The target is an Hpt domain-containing protein from Desulfobulbaceae.

Target sequence: MTDVEYKRSIRDHLLRAYMLSDEKIAIFLPRFLTTLKTHLDNLQQPLQTENLEELSKAAHTLKGALLNLGLKELADIAYHIELQSRAGDETTDYSALFERLCREINSFAGADTKQETDKLSQ

Starting nanobody, with residues numbered sequentially along the chain: QVQLQESGGGLVQAGDSLRLSCAASGRTFLISAMGWFRQAPGKEREFVAASRRKTYYADSVKGRFTISRNNAKNTVYLQMNSLKPEDTAVYYCVARGFGKNPNVDEEDAWDYWGQGTQVTVSS

Structure prediction before any mutation:
């Protein structure tokens, strides 16, 4: 899915689920994408330290943020990480699952979130 | 992906010390462990040391070799003291992400391999 397709899908979800106007979506979407990126990045340290408890907590938070944006297929990946890490499974390829999430999320959350965050002056 | 570049190999005398370095580049956020294997002429590759949640050593190098890691630089080091002619080998840097085979002393536990650096210990 391209970044344009992802952003359109998110906007449609925000309108449908939360009744947000186009103006409010334009204001809030950069904040939502910045928050999503932060939650994604929070998986790095648990993965690098192989800390299953912290990995499960980070994956749970990421799953919730993805669901709030209507990104069910990506949320299912985060959920798989959450469940396997909570079960203590050390053979699940967590690095590959994380790499897939990075590839998909960064395709739509990268440069635009920086620009909109700078404009919001906080 | 991840690329590994070893350095610090060379020719030394028995009893000398040598420090190997390996720098990782590319998608290094995927790495949870780094380590070293070696291959002497005519022998199979063997595990030397790994830095994961803790450090691991082959019995033949315990007490003489020390693995250390600088996570900010994505670099692993092997300090080799009291070198013996039996330590002569090509030393390979290895790296892996979290998951799959948890047994660090097995070759298939490691996703990324360097090209190797020669260490020769003369008597």
């Amino acid at each position: 899915m391209t970044d344009v397709e992802y952003k359109r899908s998110i906007r449609d979800h925000l309108l449908r689920a939360y009744m947000l106007s186009d103006e409010k979506i334009a204001i809030f979407l950069p904040r939502f994408l910045t928050t999503l990126k932060t939650h994604l990045d929070n998986l790095q340290q648990p993965l690098q330290t192989e800390n299953l408890e912290e990995l499960s907590k980070a994956a749970h938070t990421l799953k919730g943020a993805l669901l709030n944006l209507g990104l069910k297929e990506l949320a299912d990946i985060a959920y798989h990480i959450e469940l396997q890490s909570r079960a203590g499974d050390e053979t699940t390829d967590y690095s590959a699952l994380f790499e897939r999430l990075c590839r998909e999320i960064n395709s739509f959350a990268g440069a635009d979130t920086k620009q909109e965050t700078d404009k919001l002056s906080q | 992906q991840v690329q590994l570049q070893e350095s610090g190999g060379g020719l030394v005398q028995a009893g000398d010390s040598l420090r190997l370095s390996c720098a990782a580049s590319g998608r290094t956020f995927l790495i949870s462990a780094m380590g070293w294997f070696r291959q002497a002429p005519g022998k199979e590759r063997e595990f030397v040391a790994a830095s994961r949640r803790k450090t691991y050593y082959a019995d033949s190098v315990k007490g003489r070799f020390t693995i250390s890691r600088n996570n900010a630089k994505n670099t692993v080091y092997l300090q080799m003291n009291s070198l013996k002619p039996e330590d002569t080998a090509v030393y390979y840097c290895v790296a892996r992400g979290f998951g799959k085979n948890p047994n660090v002393d097995e070759e298939d536990a490691w996703d990324y391999w360097g090209q190797g650096t020669q260490v020769t210990v003369s008597s």

All structures and effects described here come from computation, and remain predictions untested by experiment.

## Variant 1: F29V and G99F

The starting nanobody is the first reference. Its F29, in CDR1, rests against target Q44 and F98, while its G99, in CDR3, only grazes the target loop from E90 to D93. With F29V and G99F, it is predicted to bind far more weakly, and no reliable binding pose emerges. Valine may be too short to replace the ring, or phenylalanine too large to sit beside the loop. The pair cannot separate these explanations.

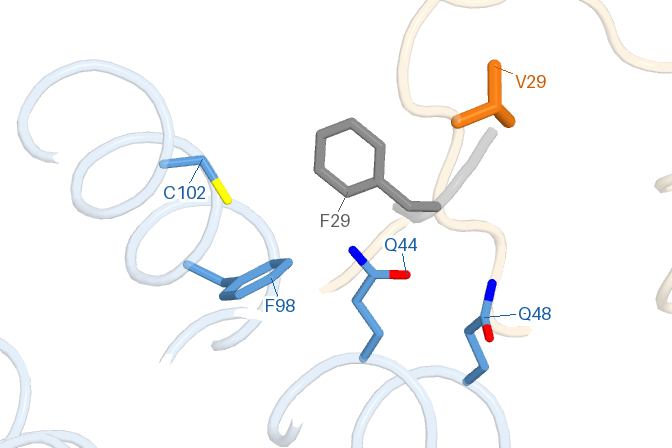
F29V near target Q44, Q48 and F98, overlaid on the reference pose, with the old side chain gray, the new one orange and target residues blue. The close-ups each come from a single predicted structure, whose polar contacts are dashed; only those that persist from model to model count as bonds in the text.

## Variant 2: F29G and G99Q

At the same binder positions, F29G removes the side chain that meets target Q44 and F98, and G99Q adds a polar one beside the loop. Predicted binding is greatly reduced, with no dependable placement on the target. Both variants so far give up the aromatic ring and the glycine together, so either loss could be responsible.

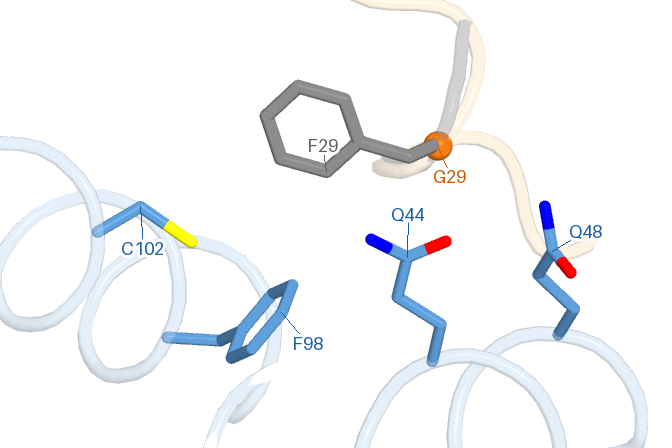
F29G superimposed on the reference pose, with target Q44, Q48 and F98.

## Variant 3: G97L and G99Y

These mutations replace the glycines on either side of binder F98. G97 lies in slight contact with target S95, and G99 with the E90 to D93 loop. The variant underperforms badly in silico and yields no trustworthy pose. G99 has now been replaced in three weaker variants, suggesting that it provides clearance or a backbone shape that CDR3 needs, although a second mutation accompanies it each time.

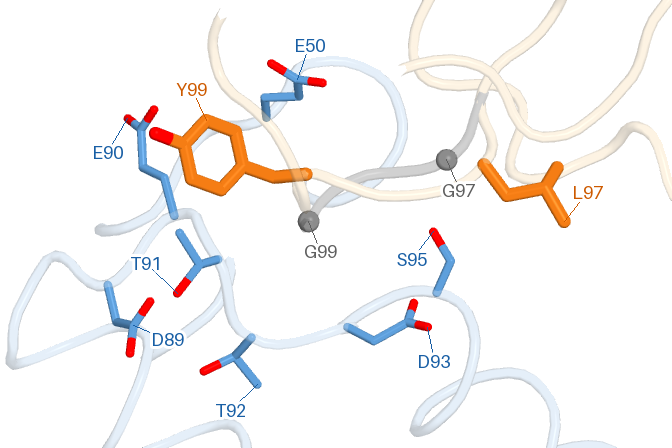
G97L and G99Y set on the reference pose, near target E50, D89 to D93 and S95.

## Variant 4: I31V and F98L

I31V shortens a CDR1 residue that just brushes target Q48. F98L replaces the CDR3 ring that nestles among target L47, E50, L52, L55, E90 and Y94, at a position whose backbone hydrogen-bonds to Y94 and S95. Together they are predicted to impair binding severely, leaving the pose uncertain. F98L is the likelier cause, given how much of the target the ring touches, but this variant does not isolate it.

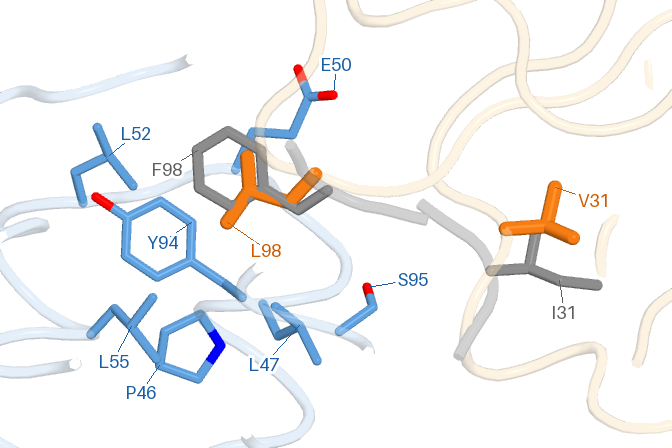
F98L and I31V, with target L47, E50, L52, L55, Y94 and S95.

## Variant 5: R52V and K100T

Binder R52, in CDR2, lies against target E50 and forms salt bridges with E50 and E90. Binder K100, in CDR3, rests on target D93 and shares a backbone hydrogen bond with T91. The combination of R52V and K100T is predicted to be highly damaging, and the complex cannot be modelled with confidence. Removing two positive charges from an acidic surface plausibly costs much of the attraction.

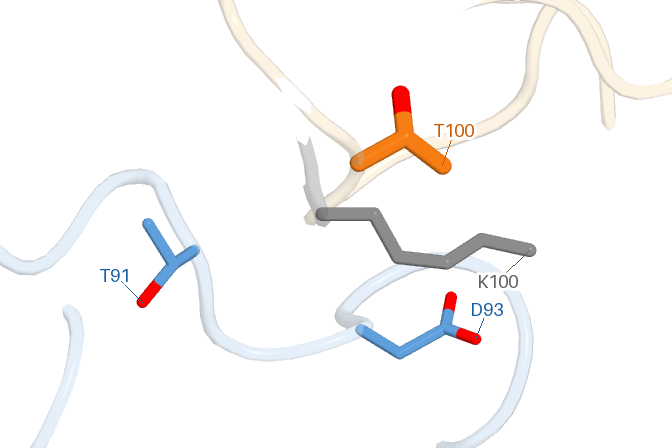
K100T beside target T91 and D93, overlaid on the reference pose.

## Variant 6: R52G and K100R

R52G removes the binder side chain that bridges target E50 and E90, while K100R keeps a positive charge beside target D93. This variant is predicted to bind much more weakly and has no well-defined pose. Since lysine to arginine is a conservative exchange, suspicion falls mainly on the loss of R52.

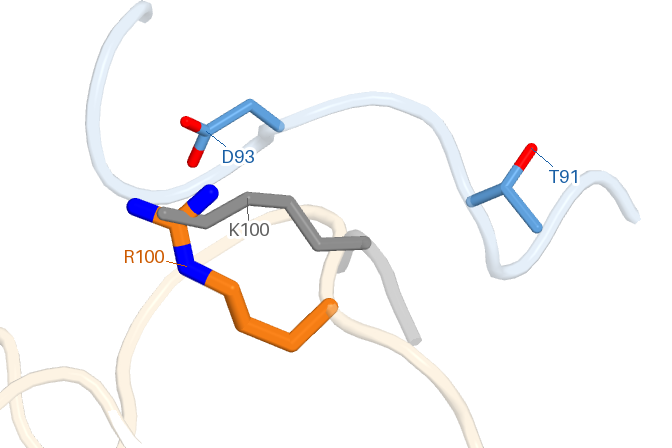
K100R superimposed on the reference pose, with target T91 and D93.

## Variant 7: K100F

A single mutation puts an aromatic ring in place of the binder lysine that lies along target D93 and bonds through its backbone to T91. Predicted binding is sharply reduced, and no convincing pose remains. Phenylalanine could in principle make the same backbone bond, so the side chain is the probable problem: a rigid, uncharged ring is a poor partner for a polar, acidic loop.

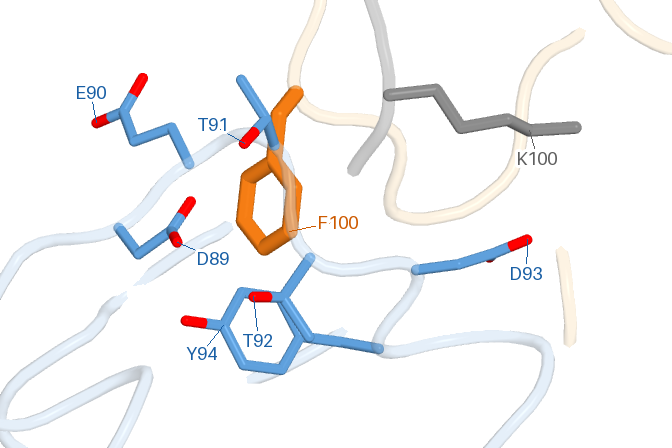
K100F set on the reference pose, alongside target D89 to Y94.

## Variant 8: T55I

Binder T55, in CDR2, has no persistent contact with the target. T55I swaps its hydroxyl for a nonpolar group while keeping the branched shape. The variant outperforms the reference in silico and replaces it, so I55 is carried forward. Isoleucine makes no lasting target contact either, and binder F98 loses its contact with target E90. The contacts do not explain the gain, which may reflect an indirect effect on CDR2.

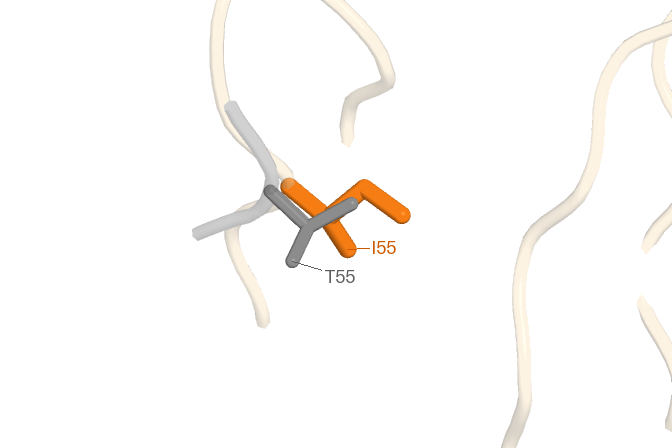
T55I, with no target residue close enough to be drawn.

## Variant 9: S32Q

Binder S32, in CDR1, sits against target Q48 and E50 and hydrogen-bonds to E50. Lengthening it to glutamine is predicted to impair binding severely, with no credible pose. Glutamine can also donate hydrogen bonds, so size is the likelier issue. Serine seems to fit a tight space with its hydroxyl at the right distance from the carboxylate.

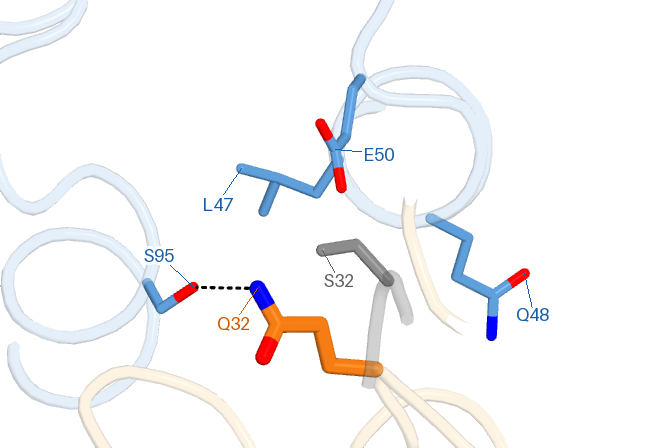
S32Q among target L47, Q48, E50 and S95.

## Variant 10: F29S and K100R

In the current reference, binder F29 touches target Q44 and F98, and a backbone hydrogen bond links it to Q48. F29S makes it small and polar, while K100R changes the binder residue next to target T91 and D93. The variant falls far below the reference in silico, and its placement is unresolved. Every smaller residue tried at position 29 has accompanied a large predicted loss, which hints that the ring matters, though none is tested alone.

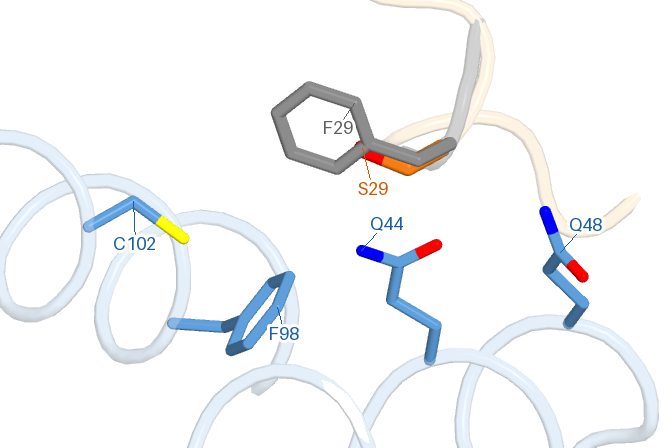
F29S overlaid on the reference pose, near target Q44, Q48 and F98.

## Variant 11: L30F and F98N

L30F enlarges the CDR1 residue that leans on target E99. F98N puts a small amide where the binder's ring meets target L47, E50, L52, L55 and Y94. The pair is predicted to be very damaging, and gives no reliable pose. Asparagine among those leucines would probably leave space unfilled and bury polar atoms without partners. Any separate effect of L30F is hidden.

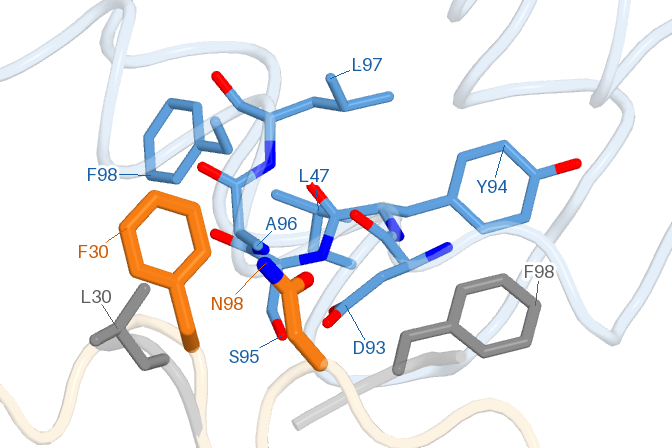
F98N and L30F superimposed on the reference pose, with target L47 and D93 to F98.

## Variant 12: R52N

Here binder R52, the salt-bridge partner of target E50 and E90, changes on its own to asparagine. The nanobody is predicted to bind far more weakly, with no settled position on the target. Polarity alone is evidently not enough. Asparagine, like the valine and glycine tried earlier, lacks both the charge and the reach that probably let arginine engage the two glutamates.

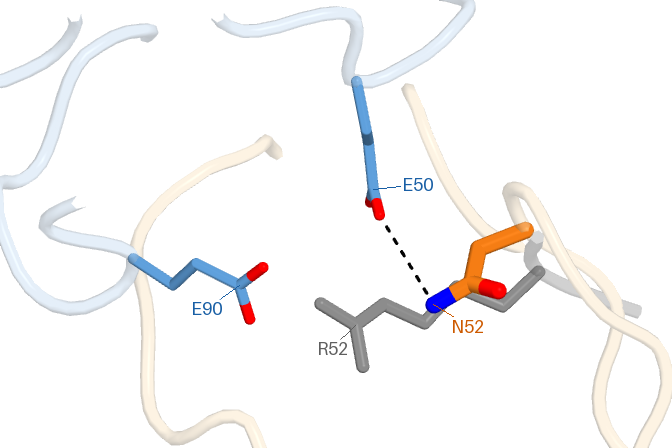
R52N with target E50 and E90.

## Variant 13: R53I and K100Q

Binder R53 also forms salt bridges with target E50 and E90, and it lies against E50 and hydrogen-bonds to its backbone. R53I makes this position nonpolar, while K100Q neutralizes the binder residue beside target D93. Predicted binding is heavily reduced and the pose becomes uncertain. As in variant 5, two positive charges leave an acidic surface at once, and either could account for the result.

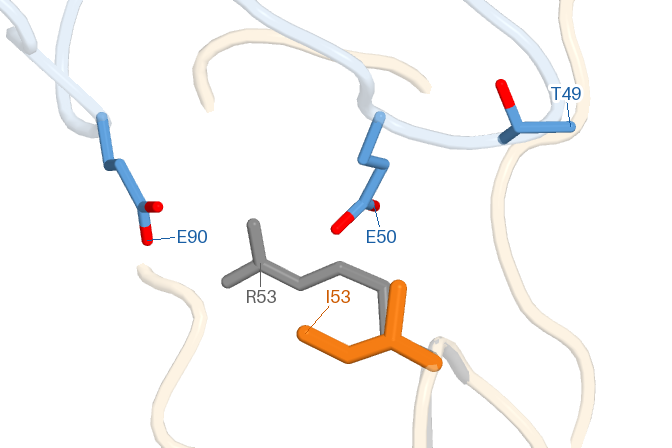
R53I set on the reference pose, near target T49, E50 and E90.

## Variant 14: L30M and G99R

L30M places a more flexible hydrophobic residue against target E99. G99R adds a long, positive side chain where the binder only skims target E90 to Y94. The variant underperforms by a wide margin in silico, without a dependable pose. Arginine might seem suited to this acidic loop, but the result fits the idea that binder position 99 has little room for a side chain. A contribution from L30M cannot be excluded.

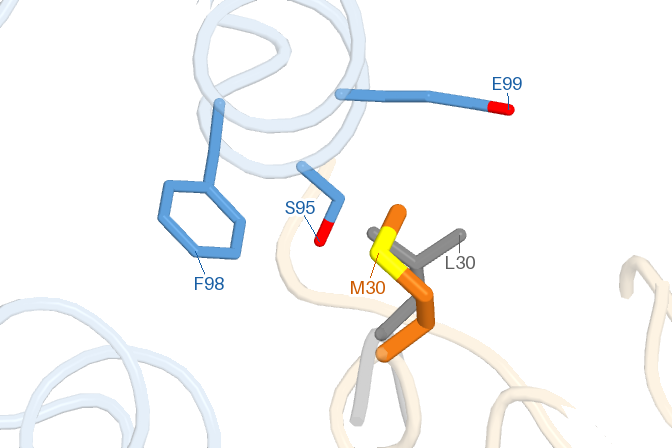
L30M beside target S95, F98 and E99.

## Variant 15: F98L

F98L now appears alone, replacing the binder ring held among target L47, E50, L52, L55 and Y94. It is predicted to impair binding drastically, and no convincing complex results. This supports the reading of variant 4. Leucine is hydrophobic too, so the pocket appears to need the size and flat shape of the aromatic ring, which may also position the backbone for its bonds to target Y94 and S95.

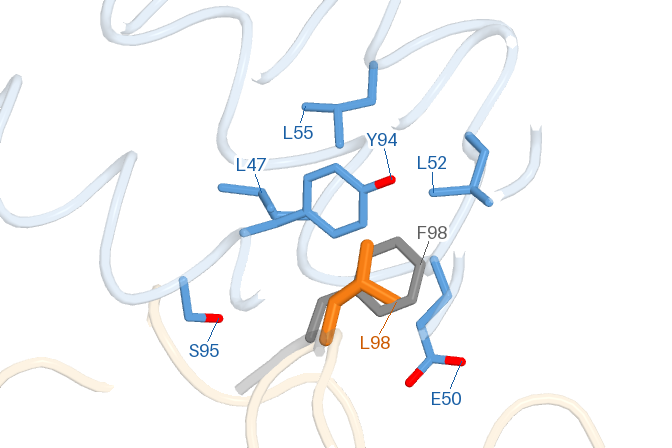
F98L among target L47, E50, L52, L55, Y94 and S95.

## Variant 16: R53L

This single mutation replaces the binder arginine that pairs with target E50 and E90 and bonds to the E50 backbone. The variant is predicted to bind much more weakly, and its pose cannot be trusted. Leucine, like isoleucine, offers neither a charge nor a side-chain hydrogen bond donor. The neighboring R52 apparently cannot make up for that loss.

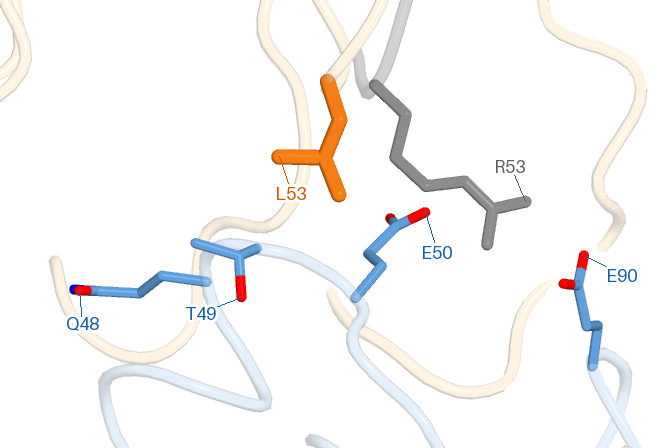
R53L overlaid on the reference pose, with target Q48, T49, E50 and E90.

## Variant 17: G97K and K100R

G97K adds a positive side chain where the binder only lightly touches target S95. K100R exchanges the lysine that rests on target D93 and bonds through its backbone to T91. Predicted binding is improved, and this variant becomes the reference.

Binder K97 lies against target S95 and forms a salt bridge with E99. Binder R100 stays against target D93 and adds a salt bridge to it, while its backbone bond moves to T92. Elsewhere, binder L30 gains contact with target L47 and F98, and binder P102 with target E90. The salt bridges from binder R27 to target E99 and from binder R53 to target E50 disappear, as does the contact of binder F29 with target F98.

The new charge pairs plausibly explain the gain, but neither mutation can be credited alone. The result also suggests that the losses in variants 6 and 10 stem from R52G and F29S, and shows that binder position 97 can accept a side chain in the model.

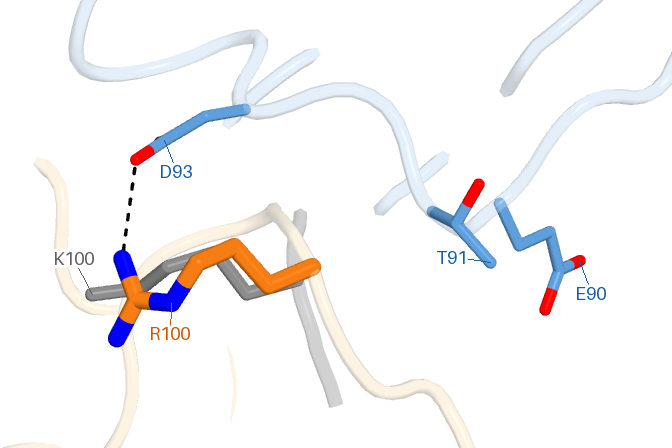
K100R with target E90, T91 and D93.

## The final design and what the target favors

Variant 17 is the best design overall, carrying T55I, G97K and K100R. It is predicted to bind far more tightly than the starting nanobody, with moderate confidence in the modelled interface.

Final sequence: QVQLQESGGGLVQAGDSLRLSCAASGRTFLISAMGWFRQAPGKEREFVAASRRKIYYADSVKGRFTISRNNAKNTVYLQMNSLKPEDTAVYYCVARKFGRNPNVDEEDAWDYWGQGTQVTVSS

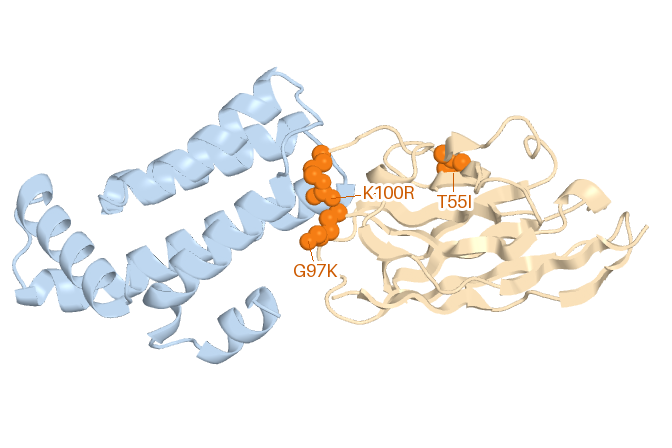
The whole final complex, with the target pale blue, the binder pale orange and the side chains that differ from the start as orange spheres.

The predictions favor an aromatic anchor surrounded by positive charge. Binder F98 fills the pocket lined by target L47, L52, L55 and Y94, with its backbone bonded to S95. Long, basic side chains suit the acids around it: binder R52 pairs with target E50 and E90, R53 with E90, R96 with E50, K97 with E99, and R100 with D93. A small hydrogen bond donor, serine, suits binder position 32 against target E50. Isoleucine is favored at binder position 55, for reasons the contacts leave open.

The clearest things to avoid, each predicted to be damaging alone, are leucine at binder position 98, an uncharged residue at 52 or 53, glutamine at 32 and phenylalanine at 100. Keeping binder F29, L30 and G99 is also prudent, although the evidence for them comes only from paired mutations.